Side-chain swaps in an antibody Fv against a mycobacterial oxidoreductase

The target is a pyridine nucleotide-disulfide oxidoreductase from Mycobacteriaceae.

Target sequence, possibly a single domain: MISADDVRGLLRSDEKDAVLVVIEGRAEVIGAGKLASADYRGALEVVSRDDLVRRIGESPSEREVDEQAAQLDTAVSELGG

Starting Fv, numbered sequentially along each chain: VH: DVQLQESGPGLVKPSQSLSLTCSVTGYSRSSLYRDNWIRQFPGNKLEWMGYINFKGDTVYNPSLKNRVSITRDTSKNQFFLKLNSVTAEDTARYYCTRIDPLFPYWGQGTLVTVSA VL: DIVMTQSQKFMSTSVGDRVSITCKASQNIGNRLAWYQQKPGQSPKLLIYSASNRDTGVPDRFTGSGSGTDFTLTINNMKSEDLADYFCQQDLSTPFTFGAGTKLELK

This is the structural model for those sequences.
């Protein structure tokens, strides 16, 4: 469910405290402030931009993005998202 | 950021139960995680004991033959290990860990000695 | 259970050497392998995840390679701070299992 485009979208987001979430079976990048809103009730927070940058940097290669997307997709499946 | 700390008695008598607490502090970086107990025996062998995930589901190492129970208190951000019917072979350093989509977090470990 | 075998329990090395530590899985685990470093009195520290990716802050002299059943951790230009125990671990299926470890020692 997590794609390379979702990872790129998270890295490039202009949102304050951007996070990648899963809601209603889809991945979406939002600002963390929206987590309290009714529109995102039930959303599962997968990873913050800050943590992703800590792992792969601000300007990762395409290979690093692809591998991270695959790992996040597996984690969502296995950790129960 | 996320820090884990084990606590509990360091000495347990044979046939009794070992009970440990893992306290998790700092921001949760994800709603998705597994909280694990891992022990390290004298001689350095590492053994995964089981996990409880963010939904409360548990999976245990079959080698522990149903002696293990992992529970949690999400309001205190704590999870717990209970190991029944201990023997000297359960003497080990016990670690708690949290695995989220990006990072493993490890506690410092606590030594538990099983001795009369 | 998936058995993780580190065939060398001890390896003698010198500062500046290239050191390779091996790990073999009893069945295909793809890239579901991590390498941990453990120094005396400390908890295990993640070095490599998914067989080949360095964790944050891990020096680039550490490289992981392999897939399937045969995995290698290589330390180029070994430094004294690299003297430690090294463990491989699979996370493909429960029970998650570790190798018995390889201790690096000075010659």
């Amino acid at each position: 469910m997590i794609s390379a485009d979702d990872v790129r979208g998270l890295l490039r987001s202009d949102e304050k405290d951007a996070v990648l979430v899963v809601i209603e079976g889809r991945a979406e990048v939002i600002g963390a402030g929206k987590l309290a809103s009714a529109d995102y009730r039930g959303a599962l927070e997968v990873v913050s931009r800050d943590d992703l940058v800590r792992r792969i940097g601000e300007s990762p290669s395409e290979r690093e993005v692809d591998e991270q997307a695959a790992q996040l997709d597996t984690a969502v499946s296995e950790l129960g998202g | 950021d996320v820090q884990l700390q084990e606590s509990g008695p360091g000495l347990v008598k044979p046939s009794q139960s070992l009970s440990l607490t893992c306290s998790v502090t700092g921001y949760s970086r994800s709603s998705l995680y597994r909280d694990n107990w891992i022990r390290q025996f004298p001689g350095n062998k590492l053994e995964w004991m089981g996990y409880i995930n963010f939904k409360g589901d548990t999976v245990y190492n079959p080698s522990l033959k149903n002696r293990v129970s992992i529970t949690r208190d999400t309001s205190k951000n704590q999870f717990f290990l209970k190991l029944n019917s201990v023997t000297a072979e359960d003497t080990a350093r016990y670690y708690c860990t949290r695995i989220d989509p990006l990072f493993p977090y490890w506690g410092q470990g606590t030594l538990v000695t099983v001795s009369a | 259970d998936i058995v993780m075998t580190q065939s060398q329990k001890f390896m003698s090395t010198s500062v500046g050497d290239r050191v390779s530590i091996t790990c073999k899985a009893s069945q295909n685990i793809g890239n579901r392998l991590a390498w941990y470093q453990q120094k005396p009195g400390q908890s295990p520290k993640l070095l490599i995840y998914s067989a080949s990716n360095r964790d944050t802050g891990v020096p680039d002299r550490f490289t992981g390679s392999g897939s399937g059943t045969d995995f290698t951790l290589t330390i180029n230009n070994m430094k004294s701070e690299d003297l430690a125990d090294y463990f491989c671990q699979q996370d493909l299926s429960t029970p998650f299992t570790f190798g018995a470890g390889t201790k690096l020692e000075l010659k």

Every complex described here is a computed model, and every binding outcome is a prediction rather than a measurement.

Variant 1. The starting design is the first incumbent, the design to beat. Heavy-chain L102H replaces a CDR-H3 leucine that rests against target Val47, Asp51, Arg55 and Leu72, with a backbone hydrogen bond to Arg55. The predicted effect is that binding gets much weaker. The model finds no reliable placement for the antibody, but a polar ring plausibly suits this partly hydrophobic site poorly.

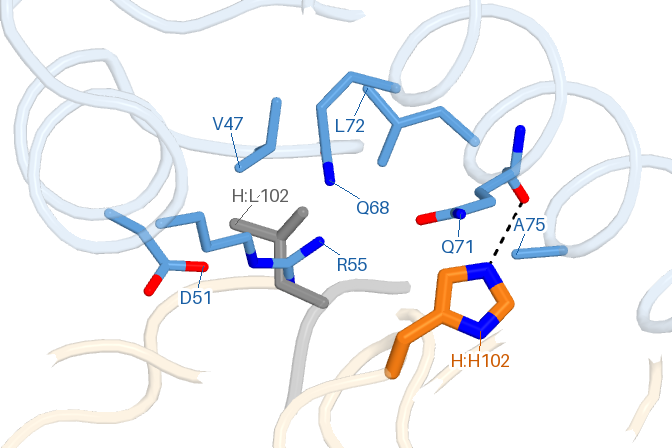
Heavy-chain L102H, old side chain gray and new orange, with target Val47, Asp51, Arg55, Leu72 and their neighbors in blue. Throughout, dashed lines are the polar contacts of just the one model drawn; the text counts only contacts that most of the models share.

Variant 2. Heavy-chain L102Y exchanges the same leucine for a large aromatic residue. What follows for predicted binding is severe impairment. Tyrosine reaches target Leu52 and hydrogen-bonds to Gln68, but the antibody shifts, and heavy-chain Ser30 loses its bonds to the target backbone. The ring seems to fit only by displacing its surroundings, a cost that new contacts do not repay.

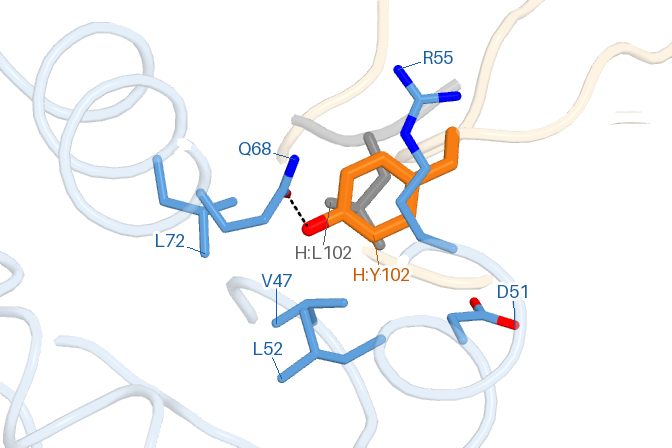
Heavy-chain L102Y with target Val47, Asp51, Leu52, Arg55, Gln68 and Leu72.

Variant 3. Light-chain R32N removes a CDR-L1 arginine that forms a salt bridge with target Glu78. The computed affinity trails the incumbent's by a wide margin. Asparagine, short and neutral, keeps no lasting hold on the target, which suggests that the charge pair is an important anchor.

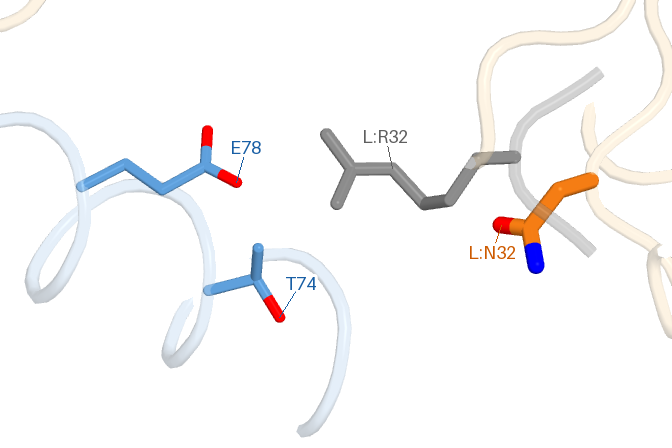
Light-chain R32N with target Thr74 and Glu78.

Variant 4. Light-chain N53D puts a negative charge on a CDR-L2 residue that only grazes target Glu67. Were the binder to take on this swap, the expected result would be essentially unchanged binding. The aspartate sits near the like-charged glutamate, but water may screen the repulsion at so loose a contact. Light-chain Tyr49 also gains a hydrogen bond to target Arg55. The swap is not kept.

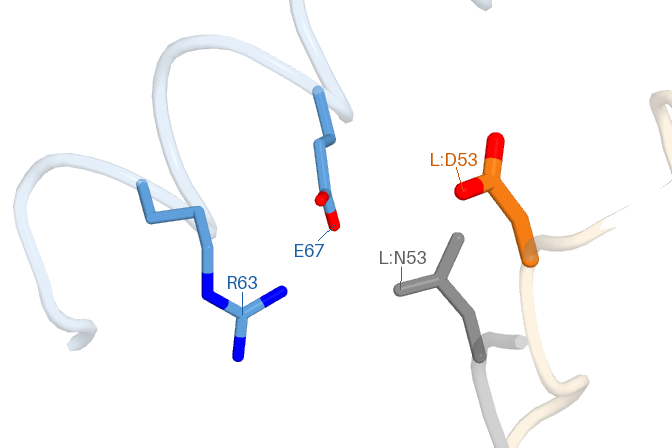
Light-chain N53D with target Arg63 and Glu67.

Variant 5. Heavy-chain P101N replaces a CDR-H3 proline nestled against target Val46, Ala75 and Leu79. The likely effect, by prediction, is that binding gets far weaker, and no trustworthy bound arrangement emerges. Proline both restrains a loop and offers a nonpolar surface, so asparagine may sacrifice shape and hydrophobic fit together.

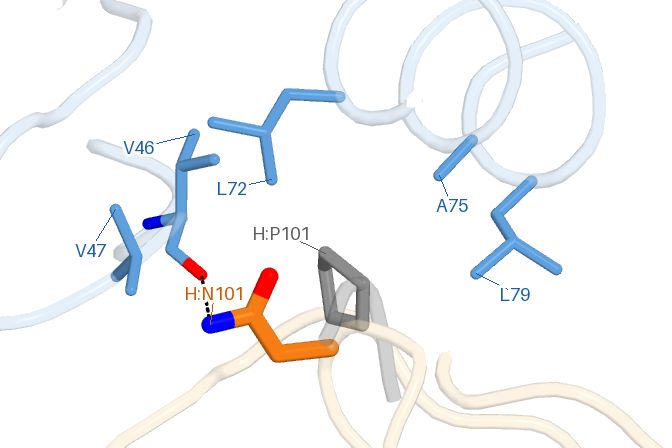
Heavy-chain P101N with target Val46, Val47, Leu72, Ala75 and Leu79.

Variant 6. Heavy-chain N53F enlarges a CDR-H2 residue that just brushes target Leu79. A steep drop in modeled binding follows. Phenylalanine does settle against that leucine, so the contacts do not explain the loss. An added hydrophobic contact is no guarantee of a better design.

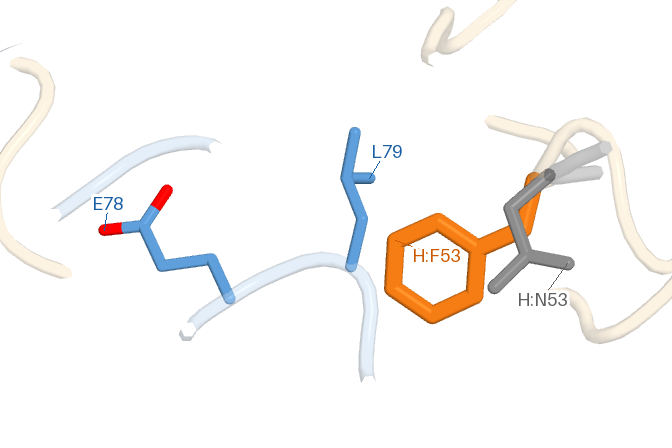
Heavy-chain N53F with target Glu78 and Leu79.

Variant 7. Heavy-chain S30K replaces a CDR-H1 serine that hydrogen-bonds to the backbone of target Glu45 and Val46. The predicted affinity roughly equals the incumbent's. Lysine gives up those bonds, lies against target Val47 and forms a salt bridge with Asp51. This looks like an even trade, and serine stays.

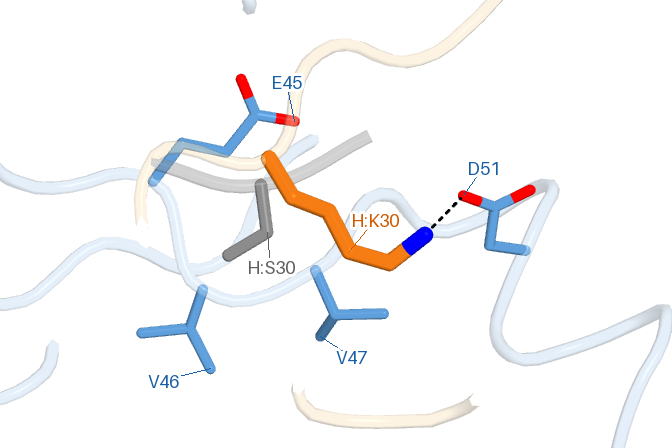
Heavy-chain S30K with target Glu45, Val46, Val47 and Asp51.

Variant 8. Heavy-chain Y105W alters a CDR-H3 tyrosine with no persistent target contact. Were the binder to adopt it, computed binding would stay about the same. Tryptophan does not engage the target either, so its larger ring apparently goes unused, and the incumbent stands.

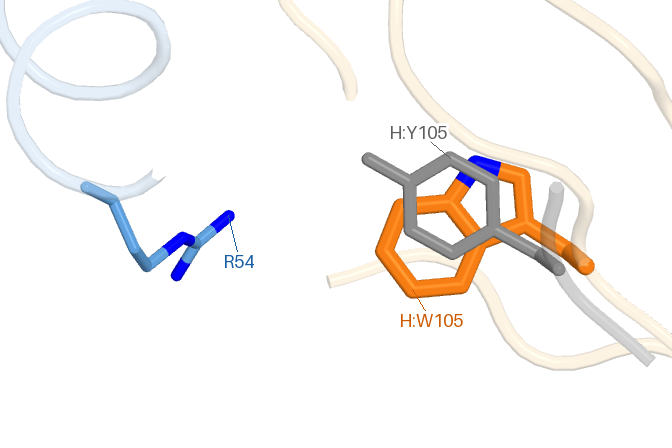
Heavy-chain Y105W with target Arg54.

Variant 9. Heavy-chain S30T adds a methyl group to the serine that bonds to the backbone of target Glu45 and Val46. The predicted effect is that binding gets stronger. Threonine preserves those bonds, and its branched side chain may steady the loop. Elsewhere, heavy-chain Asp1 gains a salt bridge with target Arg54 while heavy-chain Pro101 loses touch with target Val46, so the cause may not be purely local. This variant becomes the incumbent.

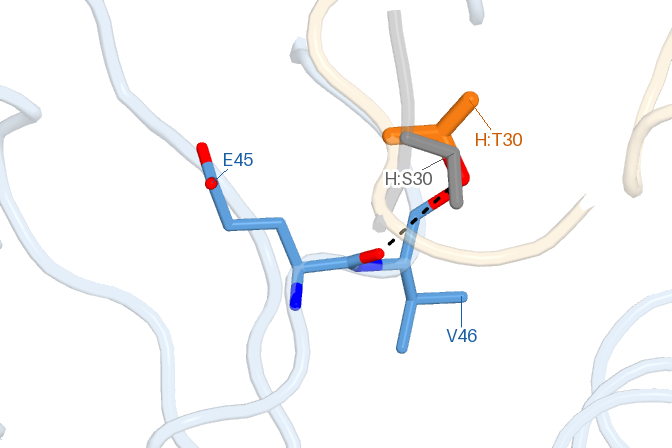
Heavy-chain S30T with target Glu45 and Val46.

Variant 10. The binder is changed by heavy-chain Y33L in CDR-H1 and light-chain S50L in CDR-L2. The tyrosine skims target Leu79, and the serine hydrogen-bonds to target Gln71. What follows is a large predicted impairment, with no dependable model of the complex. Leucine cannot supply the serine's hydrogen bond, and the tyrosine may support its own loop, but neither swap can be singled out.

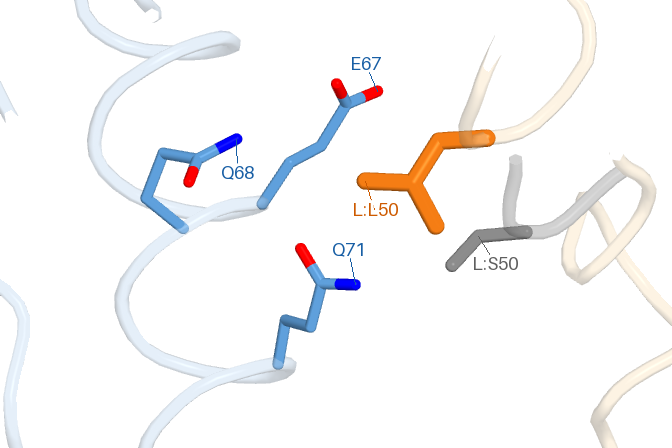
Light-chain S50L with target Glu67, Gln68 and Gln71.

Variant 11. Light-chain N53L replaces the CDR-L2 asparagine, now in faint contact with target Arg63 and Glu67. The modeled affinity is about level with the incumbent's. Leucine leans on target Glu67, while heavy-chain Phe54 parts from target Leu44. The gain and loss may cancel, and the incumbent is unchanged.

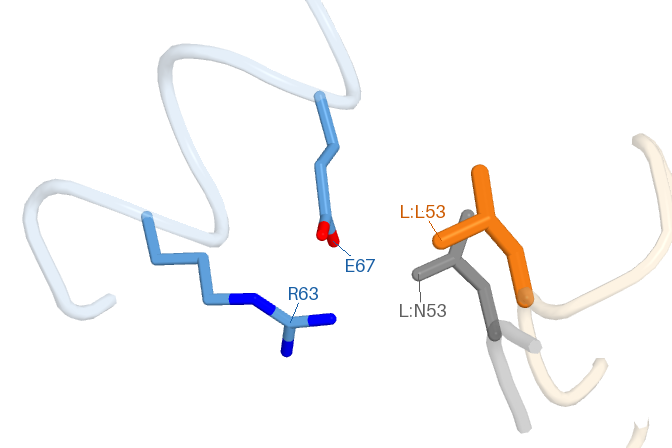
Light-chain N53L with target Arg63 and Glu67.

Variant 12. Heavy-chain V59S changes a CDR-H2 valine that has no stable contact with the target. Taking it on would leave predicted binding much as it is. Serine is equally disengaged, which probably explains the tolerance, although heavy-chain Pro101 regains target Val46. Valine is retained.

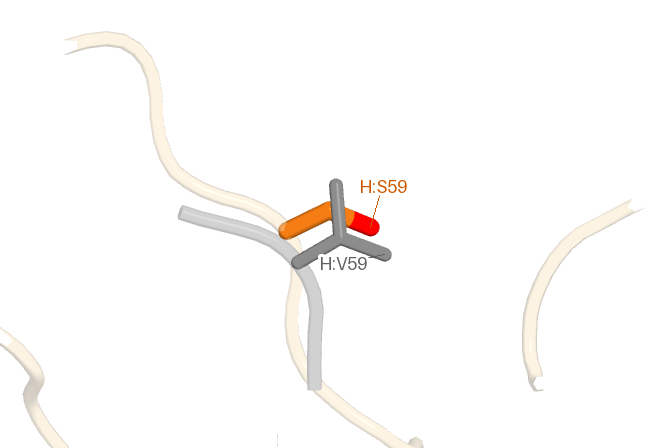
Heavy-chain V59S, with no target residue near enough to draw.

Variant 13. Light-chain T56S trims a CDR-L2 threonine that hydrogen-bonds to the backbone of target Arg54 and Arg55. The expected effect is that binding gets neither stronger nor weaker. Serine makes only glancing contact with target Arg54, suggesting that those bonds add little here, perhaps because water can replace them. Threonine stays.

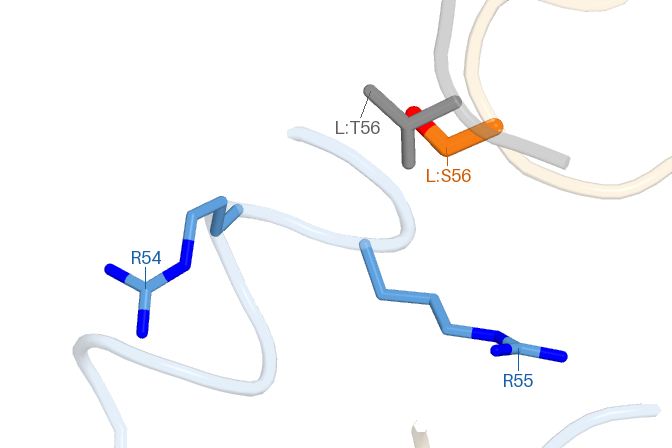
Light-chain T56S with target Arg54 and Arg55.

Variant 14. Heavy-chain I99T and P104V change CDR-H3 together. The isoleucine lightly touches target Leu79, and the proline has no regular partner on the target. What follows for predicted binding is enhancement. Neither new residue holds a target contact, so direct interactions do not explain the gain. The pair flanks heavy-chain residues 101 to 103 and may help position them, though the credit cannot be divided. Both swaps pass into the new incumbent.

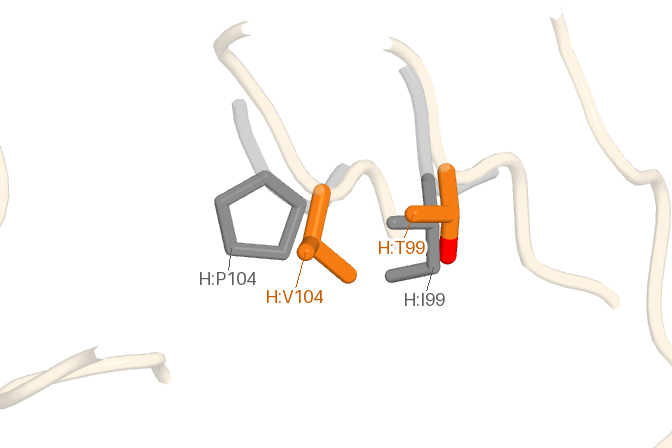
Heavy-chain I99T and P104V, with no target residue near enough to draw.

Variant 15. Heavy-chain R29L and R34Y remove two CDR-H1 arginines, the first lying against target Val19 and Ala32, the second against target Leu79. The computed affinity falls far short of the incumbent's. The new leucine meets target Ser48 instead, while the tyrosine keeps target Leu79. Heavy-chain Ser31, Phe54 and Pro101 lose their packing with target Leu44, Gly80 and Leu79, respectively. The disturbance appears to spread across the heavy-chain loops, and either swap could be responsible.

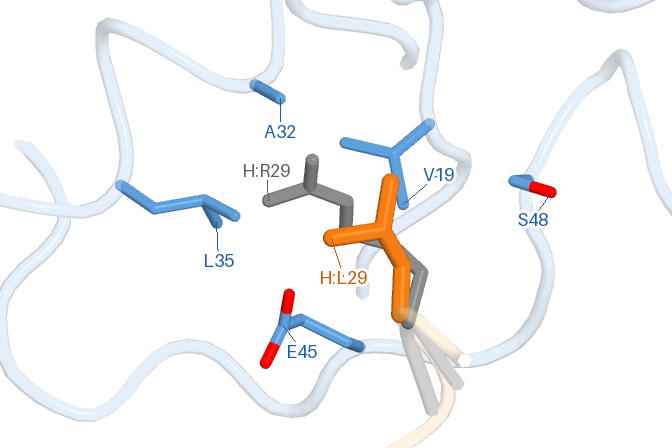
Heavy-chain R29L with target Val19, Ala32, Leu35, Glu45 and Ser48.

Variant 16. Heavy-chain L102M replaces the CDR-H3 leucine, which now sits against target Val47, Asp51 and Leu72 and bonds through its backbone to Arg55. Were the binder to accept it, the result would be a predicted loss of binding, milder than with histidine or tyrosine. Methionine keeps these contacts and adds packing against target Arg55, though heavy-chain Asp1 loses its salt bridge to target Arg54. The site seems to favor leucine's compact, branched shape as well as its hydrophobicity.

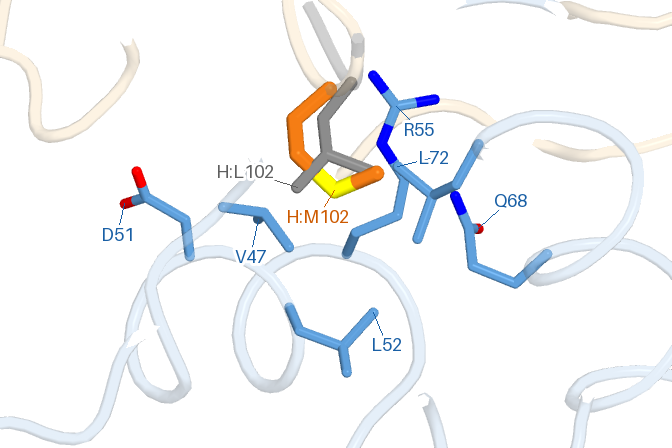
Heavy-chain L102M with target Val47, Asp51, Leu52, Arg55, Gln68 and Leu72.

Variant 17. Heavy-chain T30W comes with light-chain Y49R. The CDR-H1 threonine bonds to the backbone of target Glu45 and Val46, while the framework tyrosine lies against target Arg55 and Gln71 and hydrogen-bonds to the former. Binding is predicted to get much weaker, and the model settles on no convincing complex. Tryptophan lacks the small hydroxyl-bearing shape of threonine, and arginine would bring a positive charge toward target Arg55. Either could do the damage.

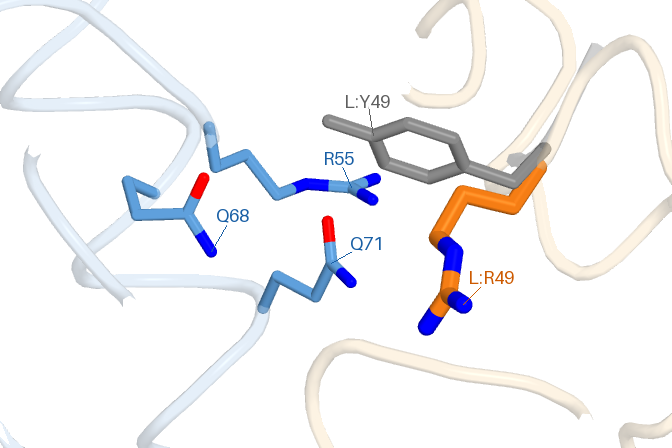
Light-chain Y49R with target Arg55, Gln68 and Gln71.

Variant 18. The binder is changed again by light-chain N53L, at an asparagine that now hydrogen-bonds to target Glu67. What follows is stronger predicted binding. Leucine rests against target Glu67 and Gln71, presumably along their nonpolar stems. Heavy-chain Leu102 gains packing with target Arg55 and Gln68, and heavy-chain Tyr105 gains a hydrogen bond to target Arg54. This swap is neutral in variant 11, so its benefit may depend on the intervening CDR-H3 changes, though variation between predictions could also contribute. It is kept.

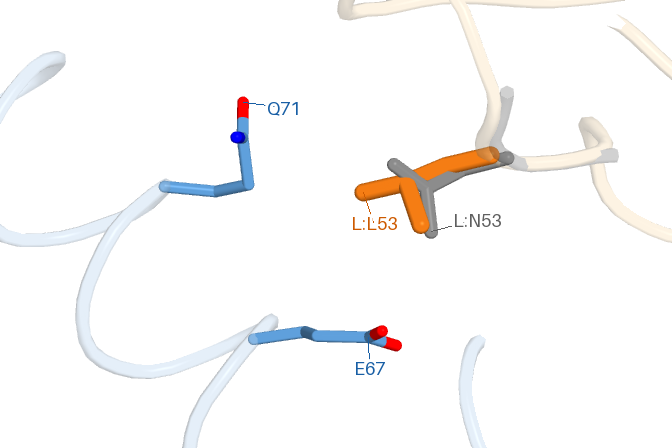
Light-chain N53L with target Glu67 and Gln71.

The best design overall is variant 18, carrying heavy-chain S30T, I99T and P104V and light-chain N53L. Its interface is modeled with confidence, and it is predicted to bind far better than the starting Fv.

Final sequence: VH: DVQLQESGPGLVKPSQSLSLTCSVTGYSRTSLYRDNWIRQFPGNKLEWMGYINFKGDTVYNPSLKNRVSITRDTSKNQFFLKLNSVTAEDTARYYCTRTDPLFVYWGQGTLVTVSA VL: DIVMTQSQKFMSTSVGDRVSITCKASQNIGNRLAWYQQKPGQSPKLLIYSASLRDTGVPDRFTGSGSGTDFTLTINNMKSEDLADYFCQQDLSTPFTFGAGTKLELK

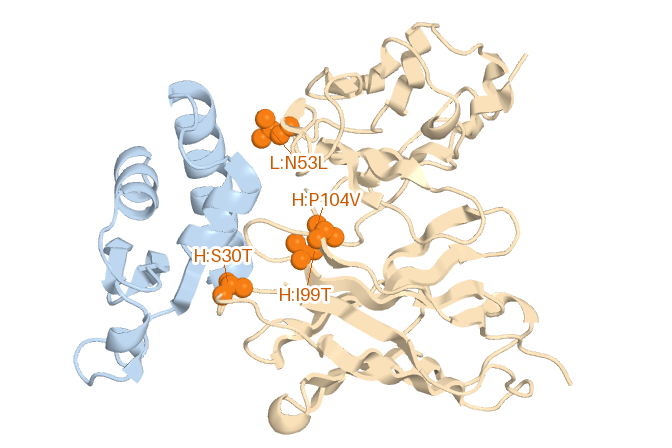
The final complex, with the target pale blue, the binder pale orange and the side chains that differ from the start as orange spheres.

The predictions favor a binder that lays compact nonpolar side chains across the target's strand residues Leu44, Val46 and Val47 and the nearby helical surface around Ala75 and Leu79. Heavy-chain Pro101 and Leu102 outperform every replacement tried. Heavy-chain Leu32 and Phe54 share this surface, though neither is tested. At heavy-chain position 30, a small hydroxyl side chain bonds to the strand's backbone, and threonine does best.

Around this core, the models favor complementary charge, most clearly light-chain Arg32 opposite target Glu78. Light-chain Asp55, also untested, pairs with target Arg55. Heavy-chain Arg29, Tyr33 and Arg34 and light-chain Tyr49 and Ser50 look worth preserving, although the evidence comes only from paired swaps. Leucine at light-chain position 53 is favored in the company of heavy-chain Thr99 and Val104.

The predictions argue against rings or methionine at heavy-chain position 102, asparagine in place of heavy-chain Pro101, a bulky aromatic at heavy-chain position 53, and loss of the positive charge facing target Glu78.